# Mutational analysis of a nanobody designed against GSK3B-interacting protein

The site on GSK3B-interacting protein from Cecidomyiini posed a problem of mixed chemistry: a binder had to cover a helical face rich in leucine and phenylalanine while accommodating the acidic and polar groups around it.

Target sequence: MSAIQNPNNGCDAINWPDEANAVINDIKSHVRQLFISTILPPTDLDIYLNCETLESKKCTIRLSNDGFQIVSNSFDKIEDLNGYPYETPYALLNELSPAYINSFGNELTNALFNLQRNEE

Starting nanobody (VHH) sequence: QVQLVESGGGLVQPGGSLRLSCAASGFTLSKYDSSWVRQAPGEGFEWVSSIDTGGRTWDGDSAKGRFTTSRDDAKNTLYLQMSNLQPEDTGVYYCATYYFDGGHIVIHSWGQGTQVTVSS

Computed backbone of the complex, before any changes:
Amino acid sequence: MSAIQNPNNGCDAINWPDEANAVINDIKSHVRQLFISTILPPTDLDIYLNCETLESKKCTIRLSNDGFQIVSNSFDKIEDLNGYPYETPYALLNELSPAYINSFGNELTNALFNLQRNEE
Amino acid sequence: QVQLVESGGGLVQPGGSLRLSCAASGFTLSKYDSSWVRQAPGEGFEWVSSIDTGGRTWDGDSAKGRFTTSRDDAKNTLYLQMSNLQPEDTGVYYCATYYFDGGHIVIHSWGQGTQVTVSS
């Protein structure tokens, strides 16, 4: 499950490492690398992910209640870029990575091709 | 019984618009990710557009700026609004529901398709 859950508004702090790992598990097959930064520590409010797209483009992503923000064009850095937050990692990668869109599309269409072949 | 049924296809002139529907029965559509794909005669599948369980969308290159995927949870129906249609958009359009297992797409269900023909 890739969605951030908010099961009990205002009572429990979000476990950001668990949320980050859920995102990683959901989209890891669509990028070259996606992992939690060991240099930029998580806080009660956020966690940082390092992402290398299929184009070998690197970035640091801040995951928080605001969503997904690119904070630098390299690993393990905060550079105060255009920090517009995206609600989903898909929206962020759709902006960043044409190859992600192709990788996802190829996997989906291959799955359908295999089903169509088996139905014949 | 799980079923997806596409409708709304037809013959349209270049520059025209169509709205496709995909009615789900036997399951709750919004519990799965959903996609539109298409297939031209003699060709493989092409991914068009997707919507996740939370209602967020992303599009393939061919759909960007022209097609909009939406879901009406009360009607258990997925829609594809297509505009500025061109002859290369001709094909059979399918909807499919899917989920991720271990980072890989698993098709849950898909429909029989609806024909869209764009011709002068």
């Amino acid at each position: 499950m890739s969605a951030i859950q908010n099961p009990n508004n205002g009572c429990d702090a979000i476990n950001w490492p668990d949320e980050a790992n859920a995102v990683i598990n959901d989209i890891k097959s669509h990028v070259r690398q996606l992992f939690i930064s060991t240099i930029l520590p998580p806080t009660d409010l956020d966690i940082y992910l390092n992402c290398e797209t299929l184009e070998s483009k690197k970035c640091t992503i801040r995951l928080s209640n605001d969503g997904f923000q690119i904070v630098s064009n390299s690993f393990d850095k905060i550079e105060d870029l255009n920090g517009y937050p995206y609600e989903t990692p898909y929206a962020l990668l759709n902006e960043l990575s044409p190859a992600y869109i192709n990788s996802f599309g190829n996997e989906l269409t291959n799955a359908l091709f295999n089903l169509q072949r088996n139905e014949e | 019984q799980v079923q997806l049924v596409e409708s709304g296809g037809g013959l349209v002139q270049p520059g025209g618009s169509l709205r496709l529907s995909c009615a789900a029965s036997g399951f709750t559509l919004s519990k799965y990710d959903s996609s539109w794909v298409r297939q031209a005669p003699g060709e493989g599948f092409e991914w068009v557009s997707s919507i996740d369980t939370g209602g967020r969308t992303w599009d393939g290159d061919s759909a960007k700026g022209r097609f909009t995927t939406s879901r009406d949870d009360a009607k258990n129906t997925l829609y594809l609004q297509m505009s500025n249609l061109q002859p290369e958009d001709t094909g059979v359009y399918y909807c499919a529901t899917y989920y991720f297992d271990g980072g890989h797409i698993v098709i849950h269900s898909w429909g029989q398709g609806t024909q869209v023909t764009v011709s002068s």

All structures and outcomes were computed predictions, without experimental confirmation. Residues are numbered sequentially along each chain, not by an antibody scheme.

Initially, nanobody framework residues Val37, Phe45, Trp47 and Trp110 covered the target helix between Ile101 and Gln116, joined by residues from the second and third complementarity-determining regions (CDR2 and CDR3). Each round applied script-chosen mutations to the best design so far, termed the baseline.

## Round 1: S35R

Following S35R, the target was predicted to be bound far worse than by the baseline. Ser35 in CDR1 had only grazed target Phe104 and Leu108, and the variant could not be placed reliably. A long, charged side chain probably fitted poorly beside these hydrophobic residues. Serine was retained.

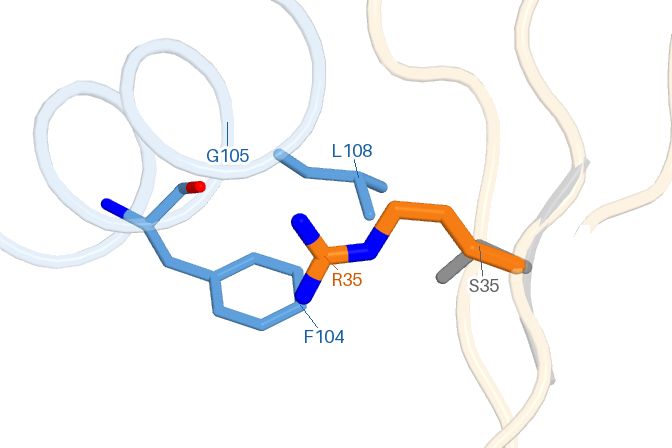
S35R laid onto the earlier pose, with the old side chain gray, the new one orange, and target Phe104, Gly105 and Leu108 blue. These views use one predicted model apiece and draw its polar contacts as dashes; the description keeps to bonds found in a majority of the models.

## Round 2: D52R

When D52R was introduced, the modelled complex was much weaker, and the mutation was discarded. Asp52 in CDR2 had no persistent target contact, yet arginine left the binding orientation uncertain. Added bulk or charge reversal may have disturbed the loop.

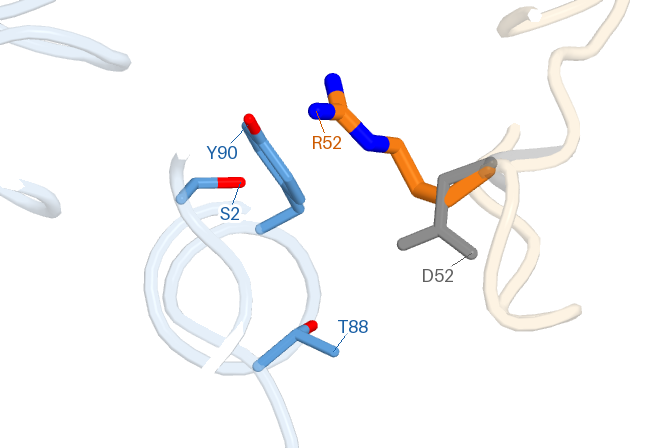
D52R laid onto the earlier pose, with target Ser2, Thr88 and Tyr90.

## Round 3: G103Q

The predicted effect of G103Q on binding was strongly negative. Gly103 in CDR3 had formed a backbone hydrogen bond to target Ser29, whereas the variant gave no dependable arrangement. Glycine, which was kept, may have allowed a close approach or backbone shape difficult for glutamine.

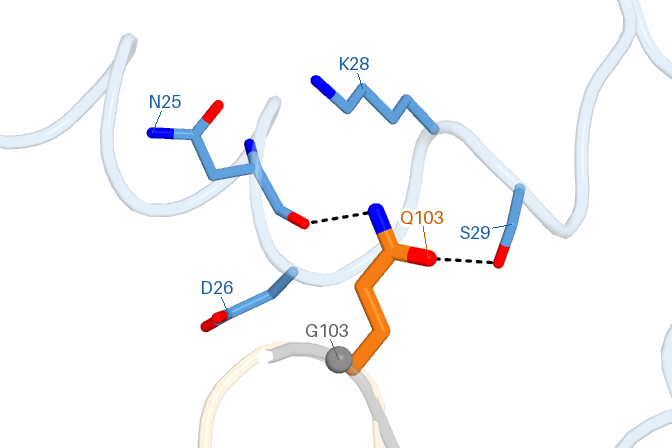
G103Q with target Asn25, Asp26, Lys28 and Ser29.

## Round 4: D33E

Benchmarked against the baseline, the D33E variant ranked higher for predicted binding and replaced it. The mutation lengthened this CDR1 side chain by one methylene while preserving its charge. Neither residue touched the target consistently, so the contacts did not explain the gain.

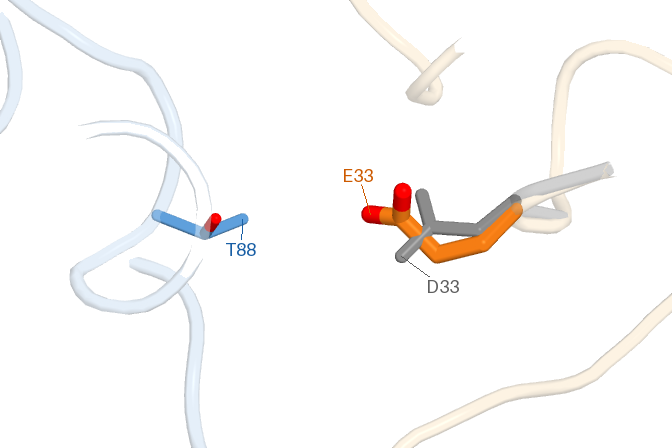
D33E with target Thr88, the old nanobody laid onto the new pose.

## Round 5: I105F

Following I105F, computed binding fell far below the baseline. Ile105 in CDR3 had rested against target Phe104, Glu107 and Leu108, with a backbone hydrogen bond to Glu107. Phenylalanine yielded no reliable complex, suggesting that shape mattered here as well as hydrophobicity. Isoleucine stayed.

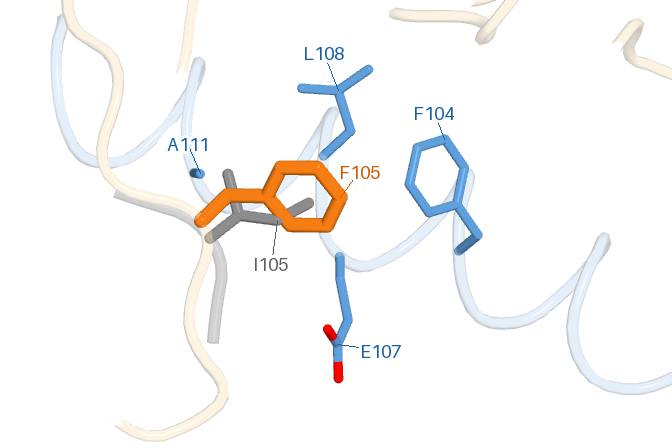
I105F with target Phe104, Glu107, Leu108 and Ala111.

## Round 6: T53S and F100L

When T53S and F100L were introduced, the predicted complex was far weaker, and neither was kept. In CDR2, serine lost the hydrogen bond from Thr53 to target Glu87. In CDR3, Phe100 had contacted target Tyr90 and Phe104, but leucine reached only Tyr90. Nanobody Asp52 also came near target Glu87, a potentially repulsive pairing. Either mutation could have been responsible.

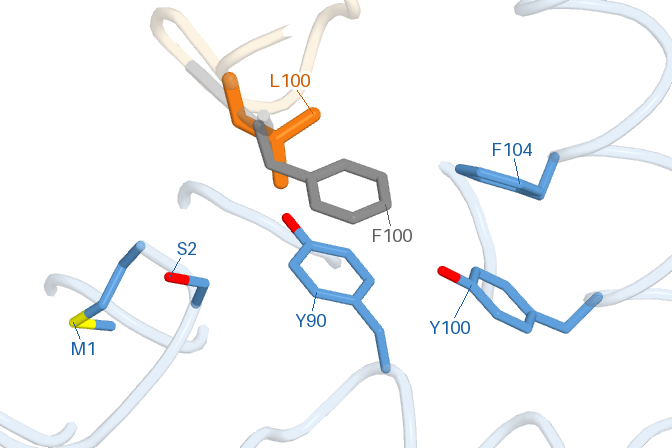
F100L with target residues including Tyr90, Tyr100 and Phe104.

## Round 7: G54E and F100L

The combined effect of G54E and F100L on modelled binding was strongly negative, and both were dropped. Gly54 in CDR2 had hydrogen-bonded through its backbone to target Glu87, while nanobody Phe100 met target Tyr90 and Phe104. The variant could not be positioned confidently. Repulsion between glutamates and lost aromatic packing were plausible but inseparable causes.

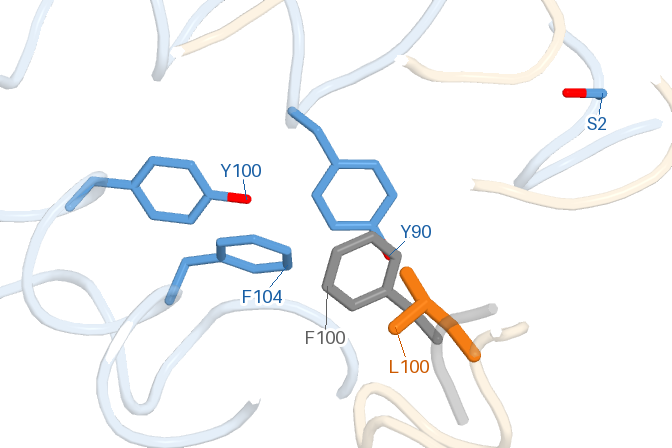
F100L with target Ser2, Tyr90, Tyr100 and Phe104.

## Round 8: G102I

Compared with the baseline, the G102I variant ranked far lower for predicted binding and was set aside. Gly102 in CDR3 had brushed target Asp26, and isoleucine made only marginal contact with target Asn25 and Asp26. A branched side chain may have strained the loop while gaining little from these polar neighbours.

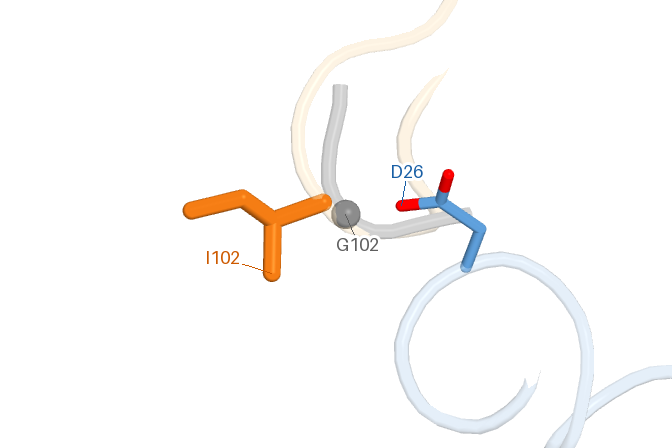
G102I with target Asp26.

## Round 9: F100Y

Following F100Y, the target was expected to be bound less well, so phenylalanine remained. Nanobody Tyr100 preserved the contact with target Tyr90 but lost that with target Phe104, as leucine had in round 6. The added hydroxyl may have kept the ring from reaching both partners.

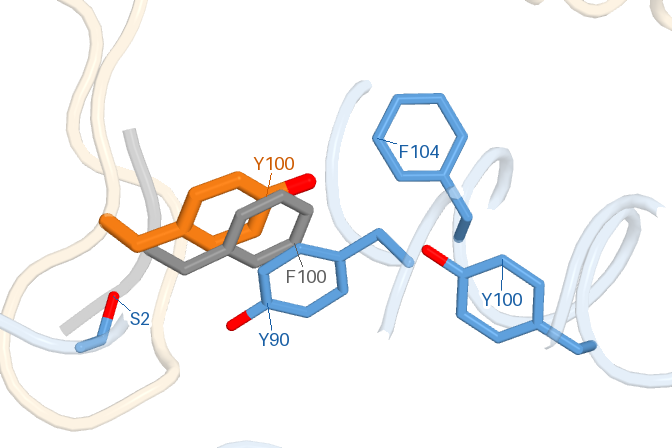
F100Y with target Ser2, Tyr90, Tyr100 and Phe104.

## Round 10: H104D

When H104D was introduced, the computed complex was weaker, and histidine was retained. His104 in CDR3 had hydrogen-bonded to target Glu107, whereas aspartate made no lasting contact, probably because the two acids repelled each other. Nanobody Ile105 also lost its backbone bond to target Glu107, and nanobody Val37 its contact with target Leu108.

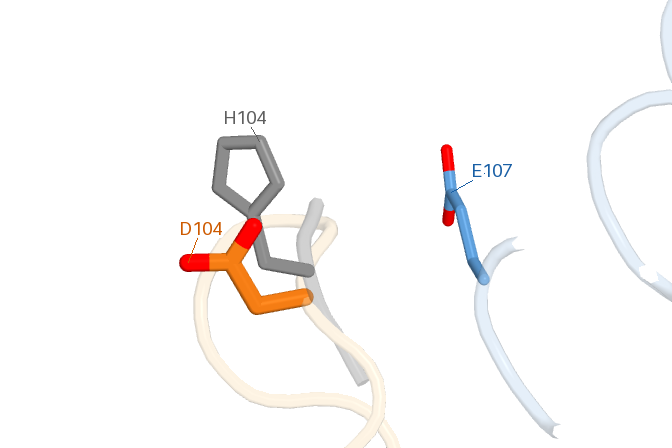
H104D with target Glu107.

## Round 11: R56Q

The effect of R56Q on predicted binding was negative, leaving the baseline unchanged. In that baseline, Arg56 in CDR2 lay against target Tyr86, while glutamine found no steady partner. The shorter, neutral side chain presumably could not match arginine's reach toward this loop.

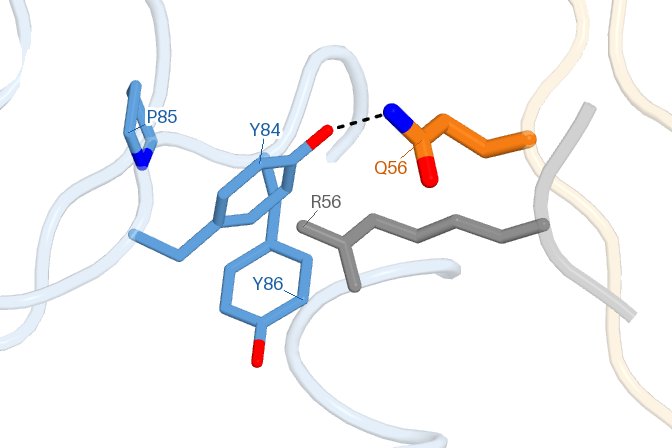
R56Q with target Tyr84, Pro85 and Tyr86.

## Round 12: S30R and Y98L

Benchmarked against the baseline, the variant carrying S30R and Y98L ranked higher for modelled binding, and both were carried forward. Neither serine nor arginine at CDR1 position 30 contacted the target consistently. Tyr98 in CDR3 had touched target Phe104 and Leu108; leucine kept only Phe104, which nanobody Glu33 now also reached. The smaller leucine may have permitted repacking, but neither mutation was tested alone.

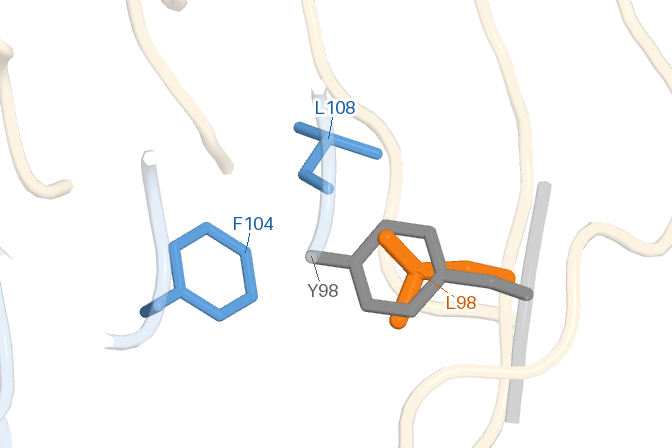
Y98L with target Phe104 and Leu108.

## Round 13: G102R

Following G102R, predicted binding was much worse than for the baseline, which was retained. Nanobody Gly102 had lightly touched target Asp26, but despite its complementary charge, arginine gave no well-defined complex. Together with G102I, this suggested a need for glycine's small size or flexibility.

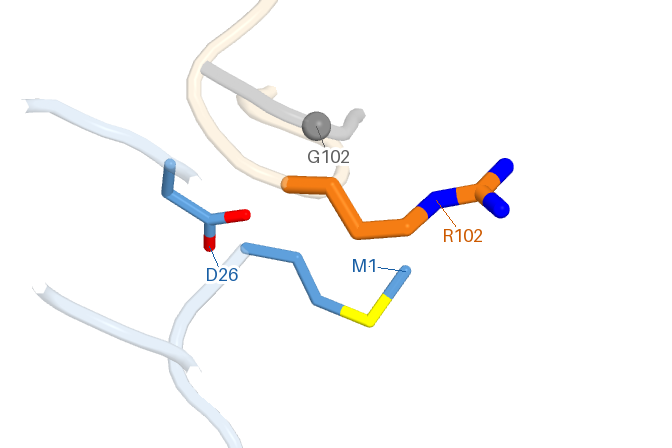
G102R laid onto the earlier pose, with target Met1 and Asp26.

## Round 14: F100M and I105G

When F100M and I105G were introduced, the modelled complex was far weaker, and the pair was rejected. Nanobody Phe100 had engaged target Tyr90 and Phe104, and nanobody Ile105 had engaged target Phe104, Glu107 and Leu108. No trustworthy orientation remained. Reduced packing around target Phe104 was a likely cause, although each mutation's share was unresolved.

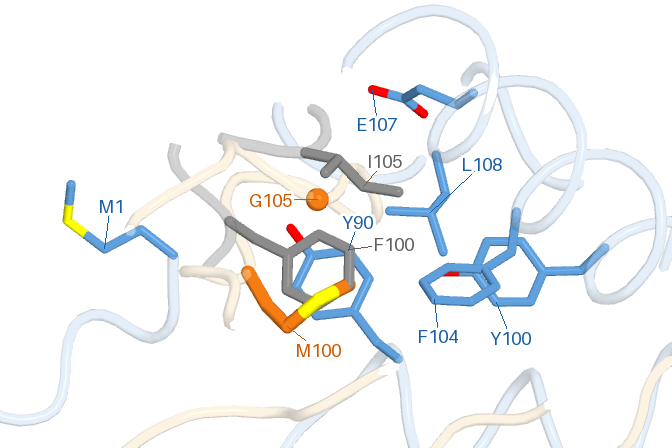
I105G and F100M laid onto the earlier pose, with target residues including Tyr90, Phe104, Glu107 and Leu108.

## Round 15: I107V

The computed effect of I107V on binding was strongly negative, so isoleucine stayed. Ile107 in CDR3 had nestled against target Ala111, Leu112 and Leu115. The nanobody shifted, with valine meeting target Thr109 instead and nanobody Trp58 losing target Ala91. Isoleucine's one extra carbon apparently helped set the register along the helix.

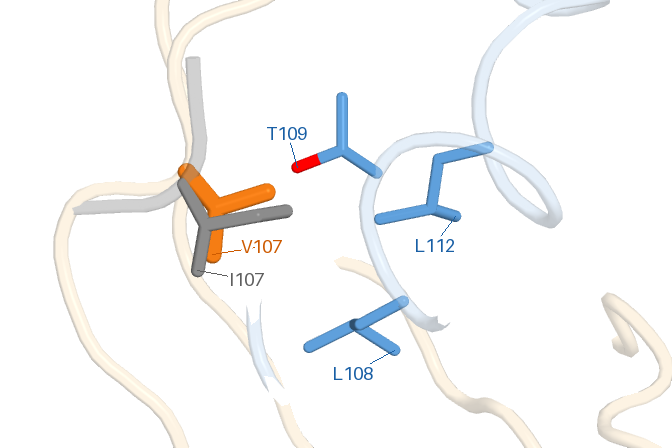
I107V with target Leu108, Thr109 and Leu112, the old nanobody laid onto the new pose.

## Round 16: W58F

Set against the baseline, the W58F variant ranked higher for predicted binding and was adopted. Trp58 in CDR2 had contacted target Ala91 and Asn94; phenylalanine contacted target Asn94 and Phe104, while nanobody Ser50 lost its contact with the latter. The smaller ring may have fitted better against that aromatic side chain.

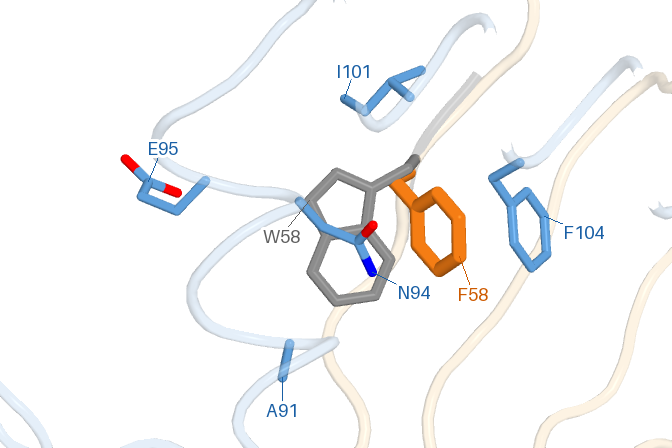
W58F with target Ala91, Asn94, Glu95, Ile101 and Phe104.

## Round 17: G103Q

Following G103Q on the updated baseline, the target was again predicted to be bound far worse, and glycine was kept. The backbone of nanobody Gly103 had by now bonded to target His30 and Tyr90. Glutamine instead hydrogen-bonded to the target's Ser29 and Asn25 backbone and leaned on its Asp26, while nanobody Gly54 lost its bond to target Glu87. The new contacts apparently could not replace the backbone fit that glycine allowed.

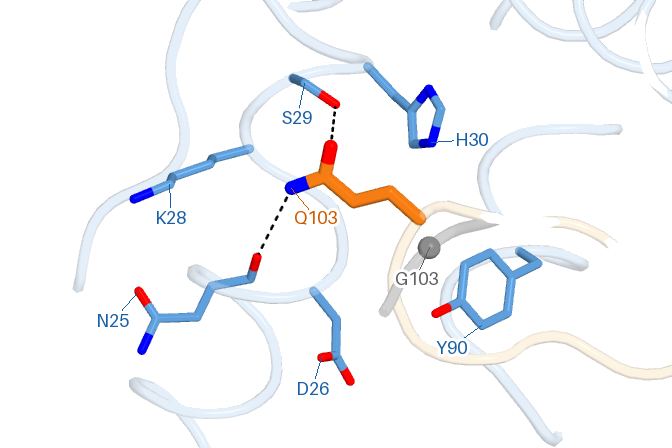
G103Q with target residues including Asn25, Asp26, Ser29, His30 and Tyr90.

## Final design: S30R, D33E, W58F and Y98L

The best design came from round 16. It ranked far above the start for predicted binding, and its interface was modelled with confidence. In this model, nanobody Arg30 formed a salt bridge with target Glu87, a contact not seen steadily in round 12.

Final sequence: QVQLVESGGGLVQPGGSLRLSCAASGFTLRKYESSWVRQAPGEGFEWVSSIDTGGRTFDGDSAKGRFTTSRDDAKNTLYLQMSNLQPEDTGVYYCATLYFDGGHIVIHSWGQGTQVTVSS

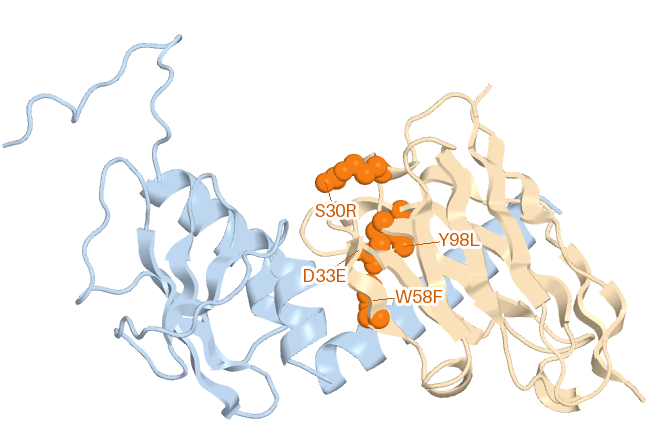
The final complex, with the target pale blue, the nanobody pale orange and the side chains that differ from the start as orange spheres.

## What the predictions favored

The predictions favored a closely fitted hydrophobic surface over the target helix. Nanobody Val37, Phe45, Trp47 and Trp110 supplied much of it, although they were never varied, and isoleucine was preferred at CDR3 positions 105 and 107. Target Phe104 was the hub, surrounded by nanobody Glu33, Trp47, Phe58, Leu98, Phe100 and Ile105. In the nanobody, phenylalanine outperformed tryptophan at 58 and tyrosine at 100, and glutamate outperformed aspartate at 33.

At the rim, the favored design paired target acids with hydrogen-bonding or positive groups: nanobody Arg30, Thr53 and the Gly54 backbone for target Glu87, and nanobody His104 for target Glu107. The long nanobody Arg56 reached the target's Tyr84–Tyr86 loop.

The nanobody changes that the predictions disfavored were bulky replacements for Gly102 or Gly103, arginine at 35 or 52, aspartate at 104, an aromatic ring at 105, and even a one-carbon trim of Ile107.